The target is a Campylobacter toxin of the RelE/ParE family, from a type II toxin-antitoxin system: MRKITYNSRFESEILGIVEFIARRDGFARAEKLYNEIYAKIAKIPYMPFAYRLDPMANDKNTRDLIYKGFVVPFYISSDKIEILGIYKANLWSGGQNYDMP

The starting binder is a nanobody of 121 residues: QVQLVESGGRLVQTGGSLRLSCAASGDTFSIKSMGWFRQAPGKEREFVAAIIWSVDFTYYADSVAGRFTISRDNAKNTVALQMNSLKPEDTAIYYCAASKRLLTSSGVDYWGQGTQVTVSS

The two are predicted to dock like this:
Amino acid sequence: MRKITYNSRFESEILGIVEFIARRDGFARAEKLYNEIYAKIAKIPYMPFAYRLDPMANDKNTRDLIYKGFVVPFYISSDKIEILGIYKANLWSGGQNYDMP
Amino acid sequence: QVQLVESGGRLVQTGGSLRLSCAASGDTFSIKSMGWFRQAPGKEREFVAAIIWSVDFTYYADSVAGRFTISRDNAKNTVALQMNSLKPEDTAIYYCAASKRLLTSSGVDYWGQGTQVTVSS
């Protein structure tokens, strides 16, 4: 099975999401979400190509894990899955017209 | 490898205050969060407080919120725990902990040796 590696962008972005949720809903809610996201990521290597193509990448190996409105883009190489970042889908500018974050 | 060294544990009276300190050394560049856990006799080790370096955010167990304050010490790679309004149930071994990610009940990468805090009635 491919090994998971985490880009420093993801590591920074997930902590920012934790802070945001913790300030709004308390740390217990943020911790639960944090653990759930990592648990979903841990499942990616079982069927990495079953995830949807990233709509902004011109690359068949860049896919998205989508969970509770968060998007986790990742790249599939021959021996690795690299987690690229995390963002909240509902923060797209313009709805139908979009810049990927 | 990271090493964590706690200090400041001692006997104090109920209602008193105490300040614990923890210094991190070694390969500290990867640490993203630091904090404190405690273990009372016959109980499981429990989360107390933590700080996330990158966003300067602090969080606390409900049992200590409002009484304990975690902060970065002026010393490099050091955190402090200010404990006010101490109660006998705060008696425990206090462990410094650090994580390469979010410090959580199940997410600790490095532990200190512990420092004893005893609160007399």
């Amino acid at each position: 099975m491919r090994k998971i590696t985490y880009n420093s962008r993801f590591e920074s972005e997930i902590l920012g999401i934790v802070e945001f949720i913790a300030r709004r809903d308390g740390f217990a809610r943020a911790e639960k979400l944090y653990n759930e996201i990592y648990a979903k990521i841990a499942k990616i290597p079982y069927m990495p190509f079953a995830y949807r193509l990233d709509p902004m990448a011109n690359d068949k190996n860049t896919r998205d894990l989508i969970y509770k409105g968060f998007v986790v883009p990742f790249y599939i190489s021959s021996d690795k899955i690299e987690i690229l970042g995390i963002y909240k889908a509902n923060l797209w500018s313009g709805g139908q017209n979009y810049d990927m974050p | 490898q990271v090493q964590l060294v706690e200090s400041g544990g001692r006997l104090v009276q109920t209602g008193g205050s105490l300040r614990l300190s923890c210094a991190a050394s070694g390969d500290t560049f990867s640490i993203k969060s630091m904090g404190w856990f405690r273990q009372a006799p016959g109980k499981e080790r429990e989360f107390v407080a933590a700080i996330i370096w990158s966003v300067d955010f602090t969080y606390y167990a409900d049992s200590v919120a409002g009484r304990f304050t975690i902060s970065r010490d002026n010393a490099k790679n050091t955190v402090a725990l200010q404990m006010n309004s101490l109660k006998p149930e705060d008696t425990a071994i206090y462990y410094c902990a650090a994580s390469k990610r979010l410090l959580t009940s199940s997410g600790v990468d490095y532990w200190g040796q512990g420092t004893q805090v005893t609160v007399s009635s």

The site lies on the target's helices. It offers hydrophobic and aromatic side chains, including L15, V18, F27, Y34 and Y38, alongside the charged E11, E19, R23 and E31. The nanobody meets it through its three binding loops, CDR1, CDR2 and CDR3. Residues are numbered sequentially along each chain, not by an antibody scheme.

All structures here are computed, and each effect reflects a model's rating of the predicted interface, not a measurement. Each variant is made from the best design so far, the baseline, and compared with it.

The first change is V55->R in CDR2, where the valine rests against target E19. Predicted binding is improved, and R55 enters the baseline. The arginine lies along target L15, G16 and E19 and forms a salt bridge with E19, although binder R101 loses its own bridge to target E11. A long, positive side chain probably suits this spot because it both covers the helix and pairs with the acid.

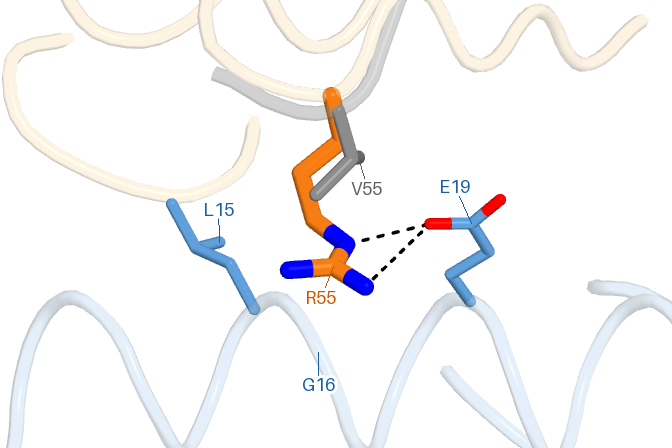
V55->R beside target L15, G16 and E19, with the old side chain in gray, the new one in orange and target residues in blue. Only one of the repeated predictions is pictured each time, with dashes for its possible hydrogen bonds; the text counts only contacts that most of the models share.

In CDR3, L102->N replaces a leucine that sits among target L15, V18, F27 and Y34 and makes a backbone hydrogen bond to Y34. The variant is a far poorer predicted binder and is dropped. It cannot be placed on the target with confidence, so its contacts are unknown. Asparagine is close to leucine in size, which suggests that the trouble is a polar amide in a hydrophobic patch.

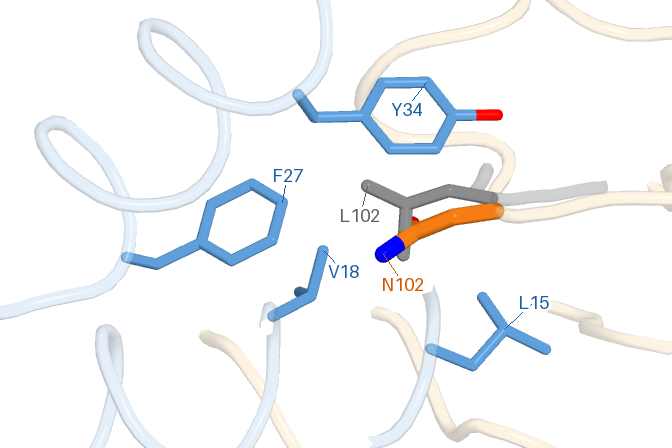
L102->N laid onto the earlier design's pose, with target L15, V18, F27 and Y34.

F57->H alters the CDR2 ring that lies across target E19, A22 and R23. Predicted binding is sharply reduced, and no reliable arrangement of the complex emerges. Phenylalanine probably covers the small alanine and the carbon-rich stems of its charged neighbours, a job that the smaller, more polar histidine would do less well.

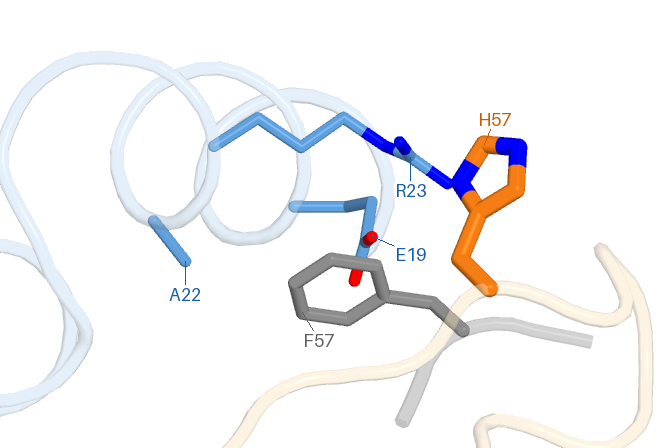
F57->H shown with target E19, A22 and R23.

Nearby, binder Y59 leans on target F27, and Y59->W enlarges its ring system. This is predicted to be deleterious. The tryptophan still meets F27, but binder R55 loses its packing against target E19. The extra bulk may shift CDR2 enough to loosen a neighbouring contact.

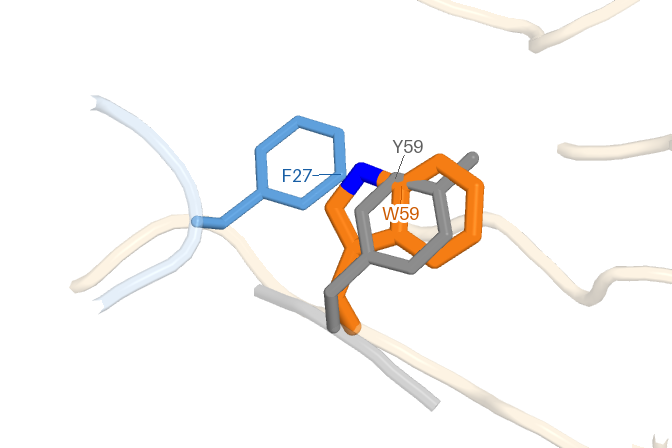
Y59->W next to target F27.

F57->T puts a short, branched side chain in place of the ring covering target E19, A22 and R23. The result is a much poorer predicted binder, with no trustworthy model of its contacts. Taken with the histidine variant, it suggests that this stretch of helix calls for a broad, nonpolar face.

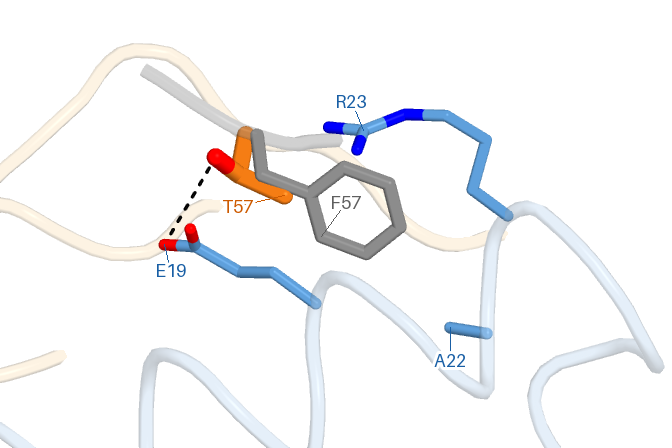
F57->T beside target E19, A22 and R23.

I52->W changes a CDR2 isoleucine that touches target L15. Predicted binding is reduced, so the isoleucine stays. Tryptophan keeps the L15 contact, but the surrounding interface rearranges. Binder F47 now reaches target F27, binder T104 reaches target Y34, and binder S105 hydrogen-bonds to target E31. Meanwhile, binder R55 stops packing against target G16 and E19, and binder F57 leaves target A22. The large ring seems to displace CDR2 at a cost that the new contacts do not repay.

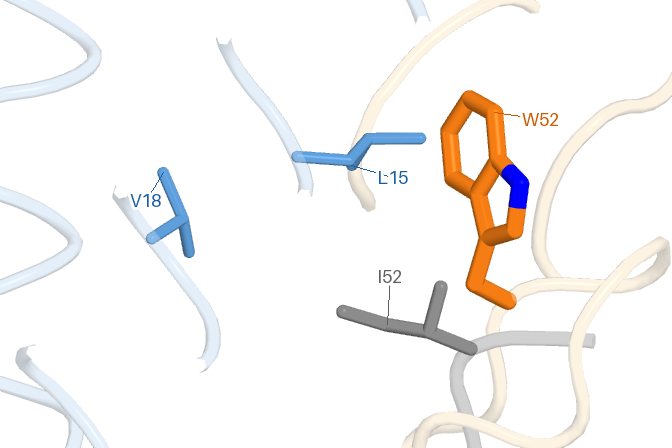
I52->W with target L15 and V18.

With Y59->L, an aliphatic side chain replaces the tyrosine resting on target F27. The variant is a poorer predicted binder. Leucine still touches F27, and binder F47, T104 and S105 gain the same contacts as in the I52->W variant. However, binder I52 parts from target L15, and binder R55 no longer lies against target G16 and E19. Tyrosine may help set the position of the whole loop, so simply touching F27 is not enough.

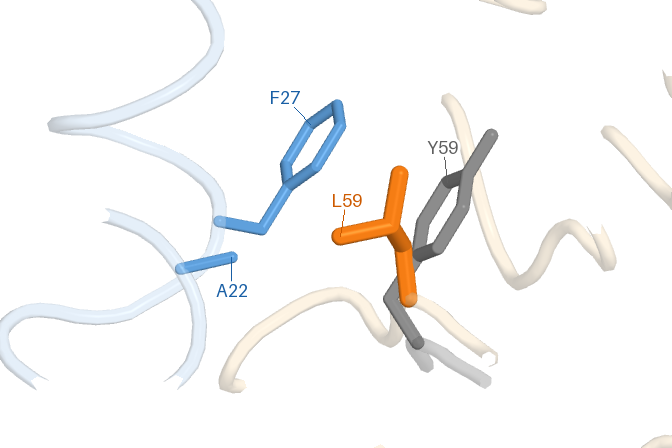
Y59->L beside target A22 and F27.

In CDR1, K32->N replaces a lysine that only grazes target L15 in the baseline. The change is predicted to be beneficial and is carried forward with R55. Asparagine makes just as little contact with L15, and the differences appear in CDR3. Binder R101 regains its salt bridge to target E11 and binder S105 gains a hydrogen bond to target E31, while binder L102 loses its backbone hydrogen bond to target Y34. The benefit is probably indirect: removing a long, positive side chain may let CDR3 settle differently.

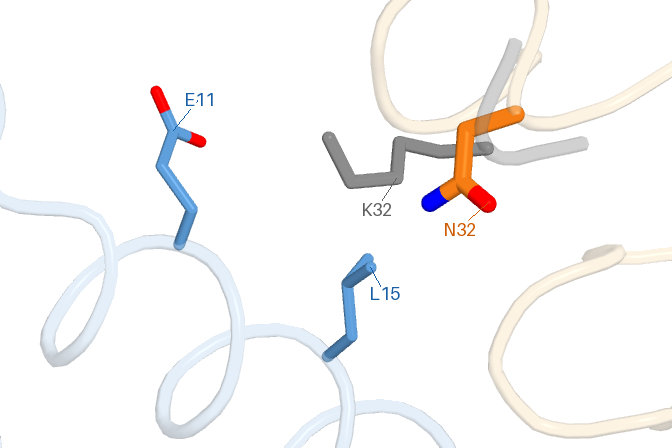
K32->N shown with target E11 and L15.

S106->T adds a methyl group to a CDR3 serine that lightly brushes target E31 and N35. Predicted binding is essentially unchanged, and the baseline keeps serine. Threonine is equally marginal to both residues, as might be expected of a conservative change at the rim of an interface.

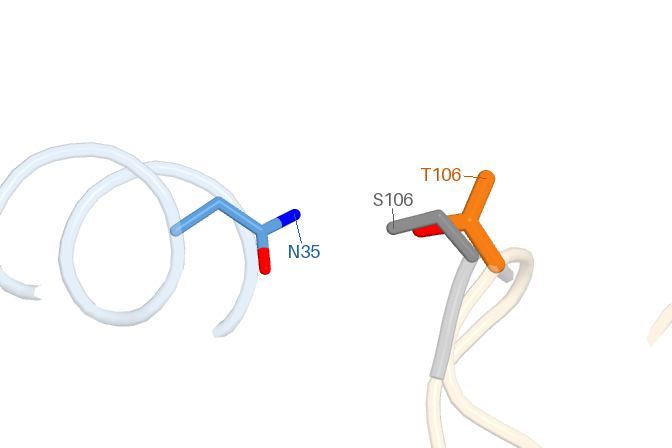
S106->T near target N35.

Y59->R puts a positive charge where the binder's tyrosine meets target F27. This is predicted to be strongly deleterious. Arginine remains against F27, but binder S105 loses both its backbone and side-chain hydrogen bonding to target E31. A flexible, charged chain is probably a poor substitute for ring-to-ring packing, and the disturbance appears to spread into CDR3.

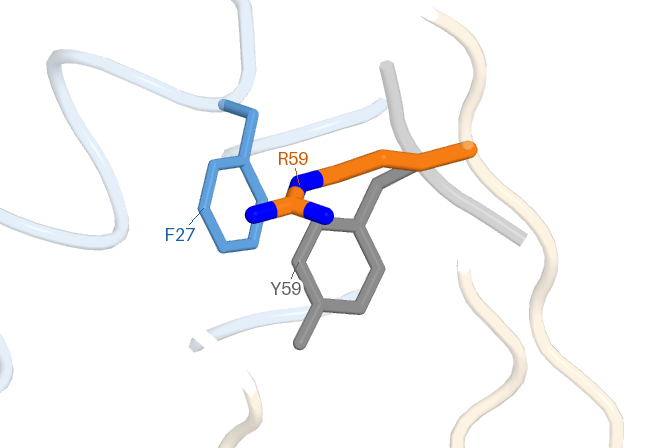
Y59->R beside target F27.

R101->N removes a CDR3 arginine that lies against target Y6 and Y38 and forms a salt bridge with target E11. The change is predicted to be about neutral and is not adopted. Asparagine gives up those contacts and touches target L15 instead. Either the new contact compensates, or the arginine contributes less than its contacts imply. Surface salt bridges often add little, because both charges are already well served by water.

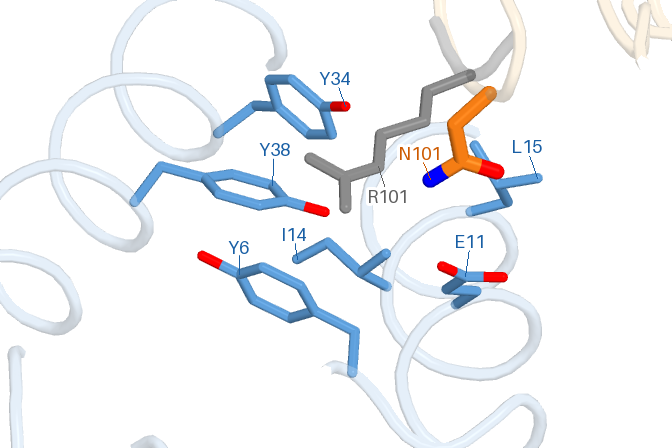
R101->N among target Y6, E11, I14, L15, Y34 and Y38.

R101->Y exchanges the same arginine, with its contacts to target Y6, Y38 and E11, for an aromatic ring. Here predicted binding is reduced. Tyrosine only skims target E11 and Y34, so the old contacts go with little in return. Its rigid ring may be unable to turn into a close fit.

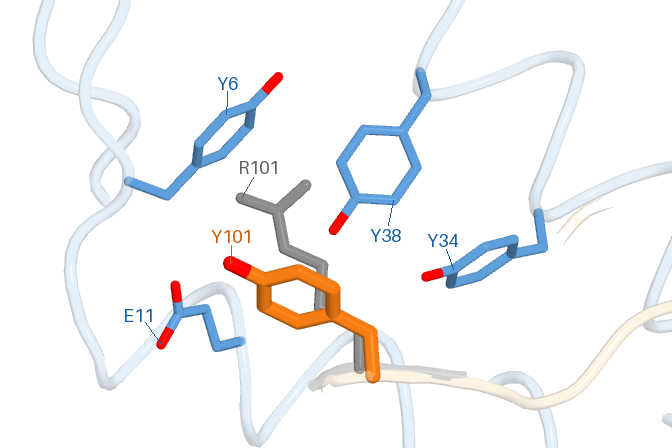
R101->Y with target Y6, E11, Y34 and Y38.

Back in CDR2, R55->F replaces the arginine that covers target L15, G16 and E19 and pairs with the charge of E19. The variant is a far poorer predicted binder. Phenylalanine covers the same residues but cannot form the salt bridge, and binder S105 also loses a hydrogen bond to target E31. Since arginine outperforms both valine and phenylalanine, charge pairing is the likely source of its advantage.

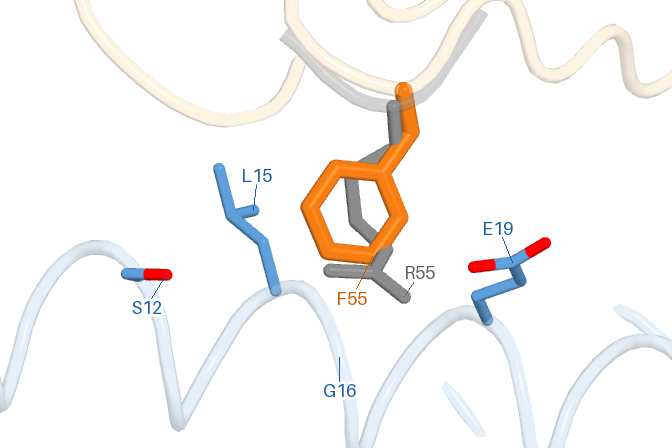
R55->F beside target S12, L15, G16 and E19.

T104->L changes a CDR3 threonine that, in the current baseline, sits against target E31 and Y34. Predicted binding is greatly reduced. The modelled complex is too uncertain to reveal the cause. Leucine may be too long for the space, or the loop may depend on threonine's hydroxyl and branched shape.

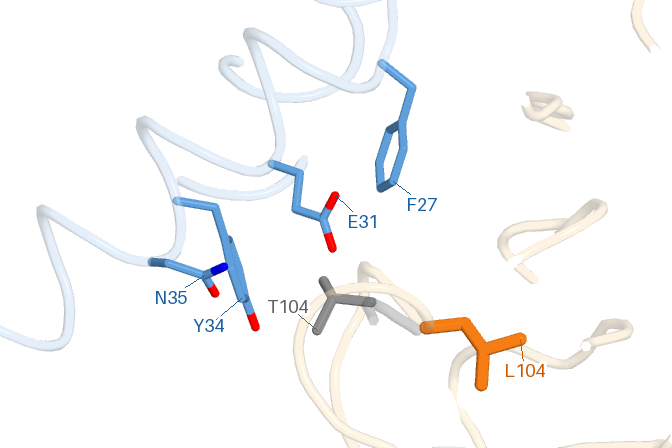
T104->L laid onto the earlier design's pose, with target F27, E31, Y34 and N35.

Y59->Q trades the binder's ring against target F27 for a neutral amide. The change is predicted to be highly deleterious, and the nanobody's position on the target becomes uncertain. At this position the polar glutamine and arginine cost more than the hydrophobic leucine and tryptophan, although the latter pair come from an earlier baseline. F27 seems to need a largely nonpolar partner, with tyrosine the best fit of those tried.

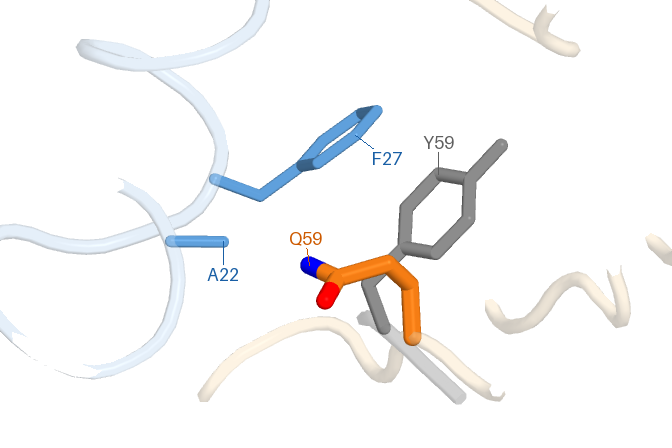
Y59->Q shown with target A22 and F27.

F57->Y adds a hydroxyl to the binder's ring over target E19, A22 and R23. This gives a poorer predicted binder. Tyrosine touches the same residues, so the contacts do not explain the loss. One possibility is that the hydroxyl sheds water without finding a good partner, which would agree with the larger losses for histidine and threonine.

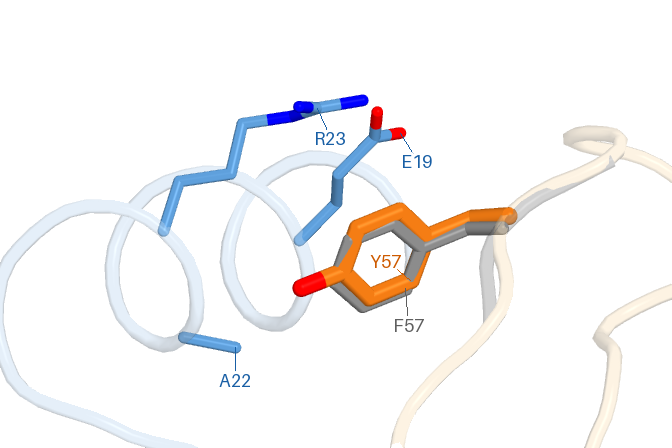
F57->Y next to target E19, A22 and R23.

R101->L puts a branched hydrocarbon in place of the arginine that contacts target Y6 and Y38 and bridges to target E11. Predicted binding is improved, and the change is kept. Leucine settles against target E11, L15 and Y34, extending the patch that binder L102 covers. Close nonpolar packing probably outweighs the lost salt bridge. That reading also fits asparagine, which reaches L15 but is polar, and tyrosine, which never packs closely.

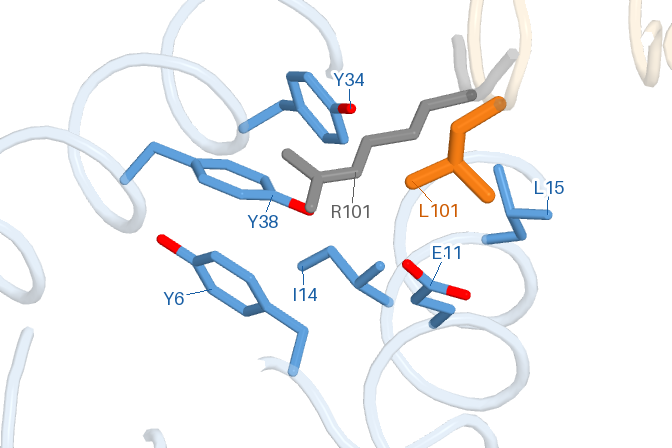
R101->L among target Y6, E11, I14, L15, Y34 and Y38.

The best design overall carries K32->N + V55->R + R101->L. It is a far better predicted binder than the starting nanobody, and its interface is modelled with confidence.

Its sequence is: QVQLVESGGRLVQTGGSLRLSCAASGDTFSINSMGWFRQAPGKEREFVAAIIWSRDFTYYADSVAGRFTISRDNAKNTVALQMNSLKPEDTAIYYCAASKLLLTSSGVDYWGQGTQVTVSS

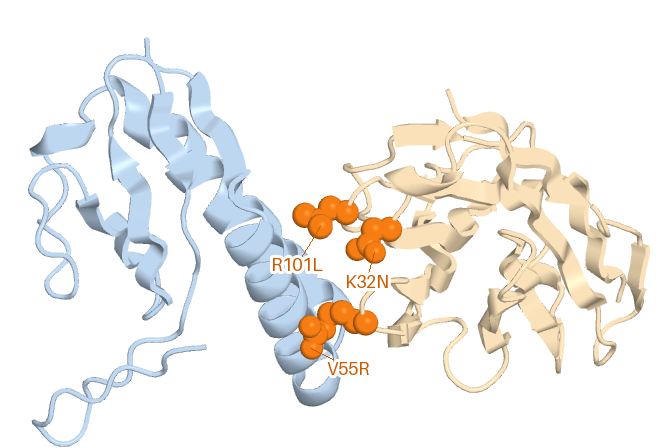
The whole final complex, with the target in pale blue, the binder in pale orange and the side chains that differ from the start as orange spheres.

Against this target, the predictions favor a hydrophobic centre with well-placed polar contacts around it. In CDR3, binder L102 covers target L15, V18, F27 and Y34, and a leucine at 101 widens that coverage. Binder T104 provides a compact side chain against target E31 and Y34, and binder S105 hydrogen-bonds to E31, though no variant tests S105 directly.

In CDR2, the favored side chains are isoleucine at 52 against target L15, arginine at 55 to pair with target E19, phenylalanine at 57 across target E19, A22 and R23, and tyrosine at 59 against target F27. In CDR1, asparagine is preferred to lysine at 32, apparently through its effect on CDR3. Charge has to be judged position by position, since the salt bridge to target E19 appears valuable while the one to target E11 can be traded for packing.

The predictions argue against more polar replacements at binder positions 57, 59 and 102, against bulkier ones at 52, 59 and 104, and against phenylalanine at 55, leucine at 59 or tyrosine at 101. They favor side chains that fit their own patch of the target while leaving the rest of CDR2 seated on the helix.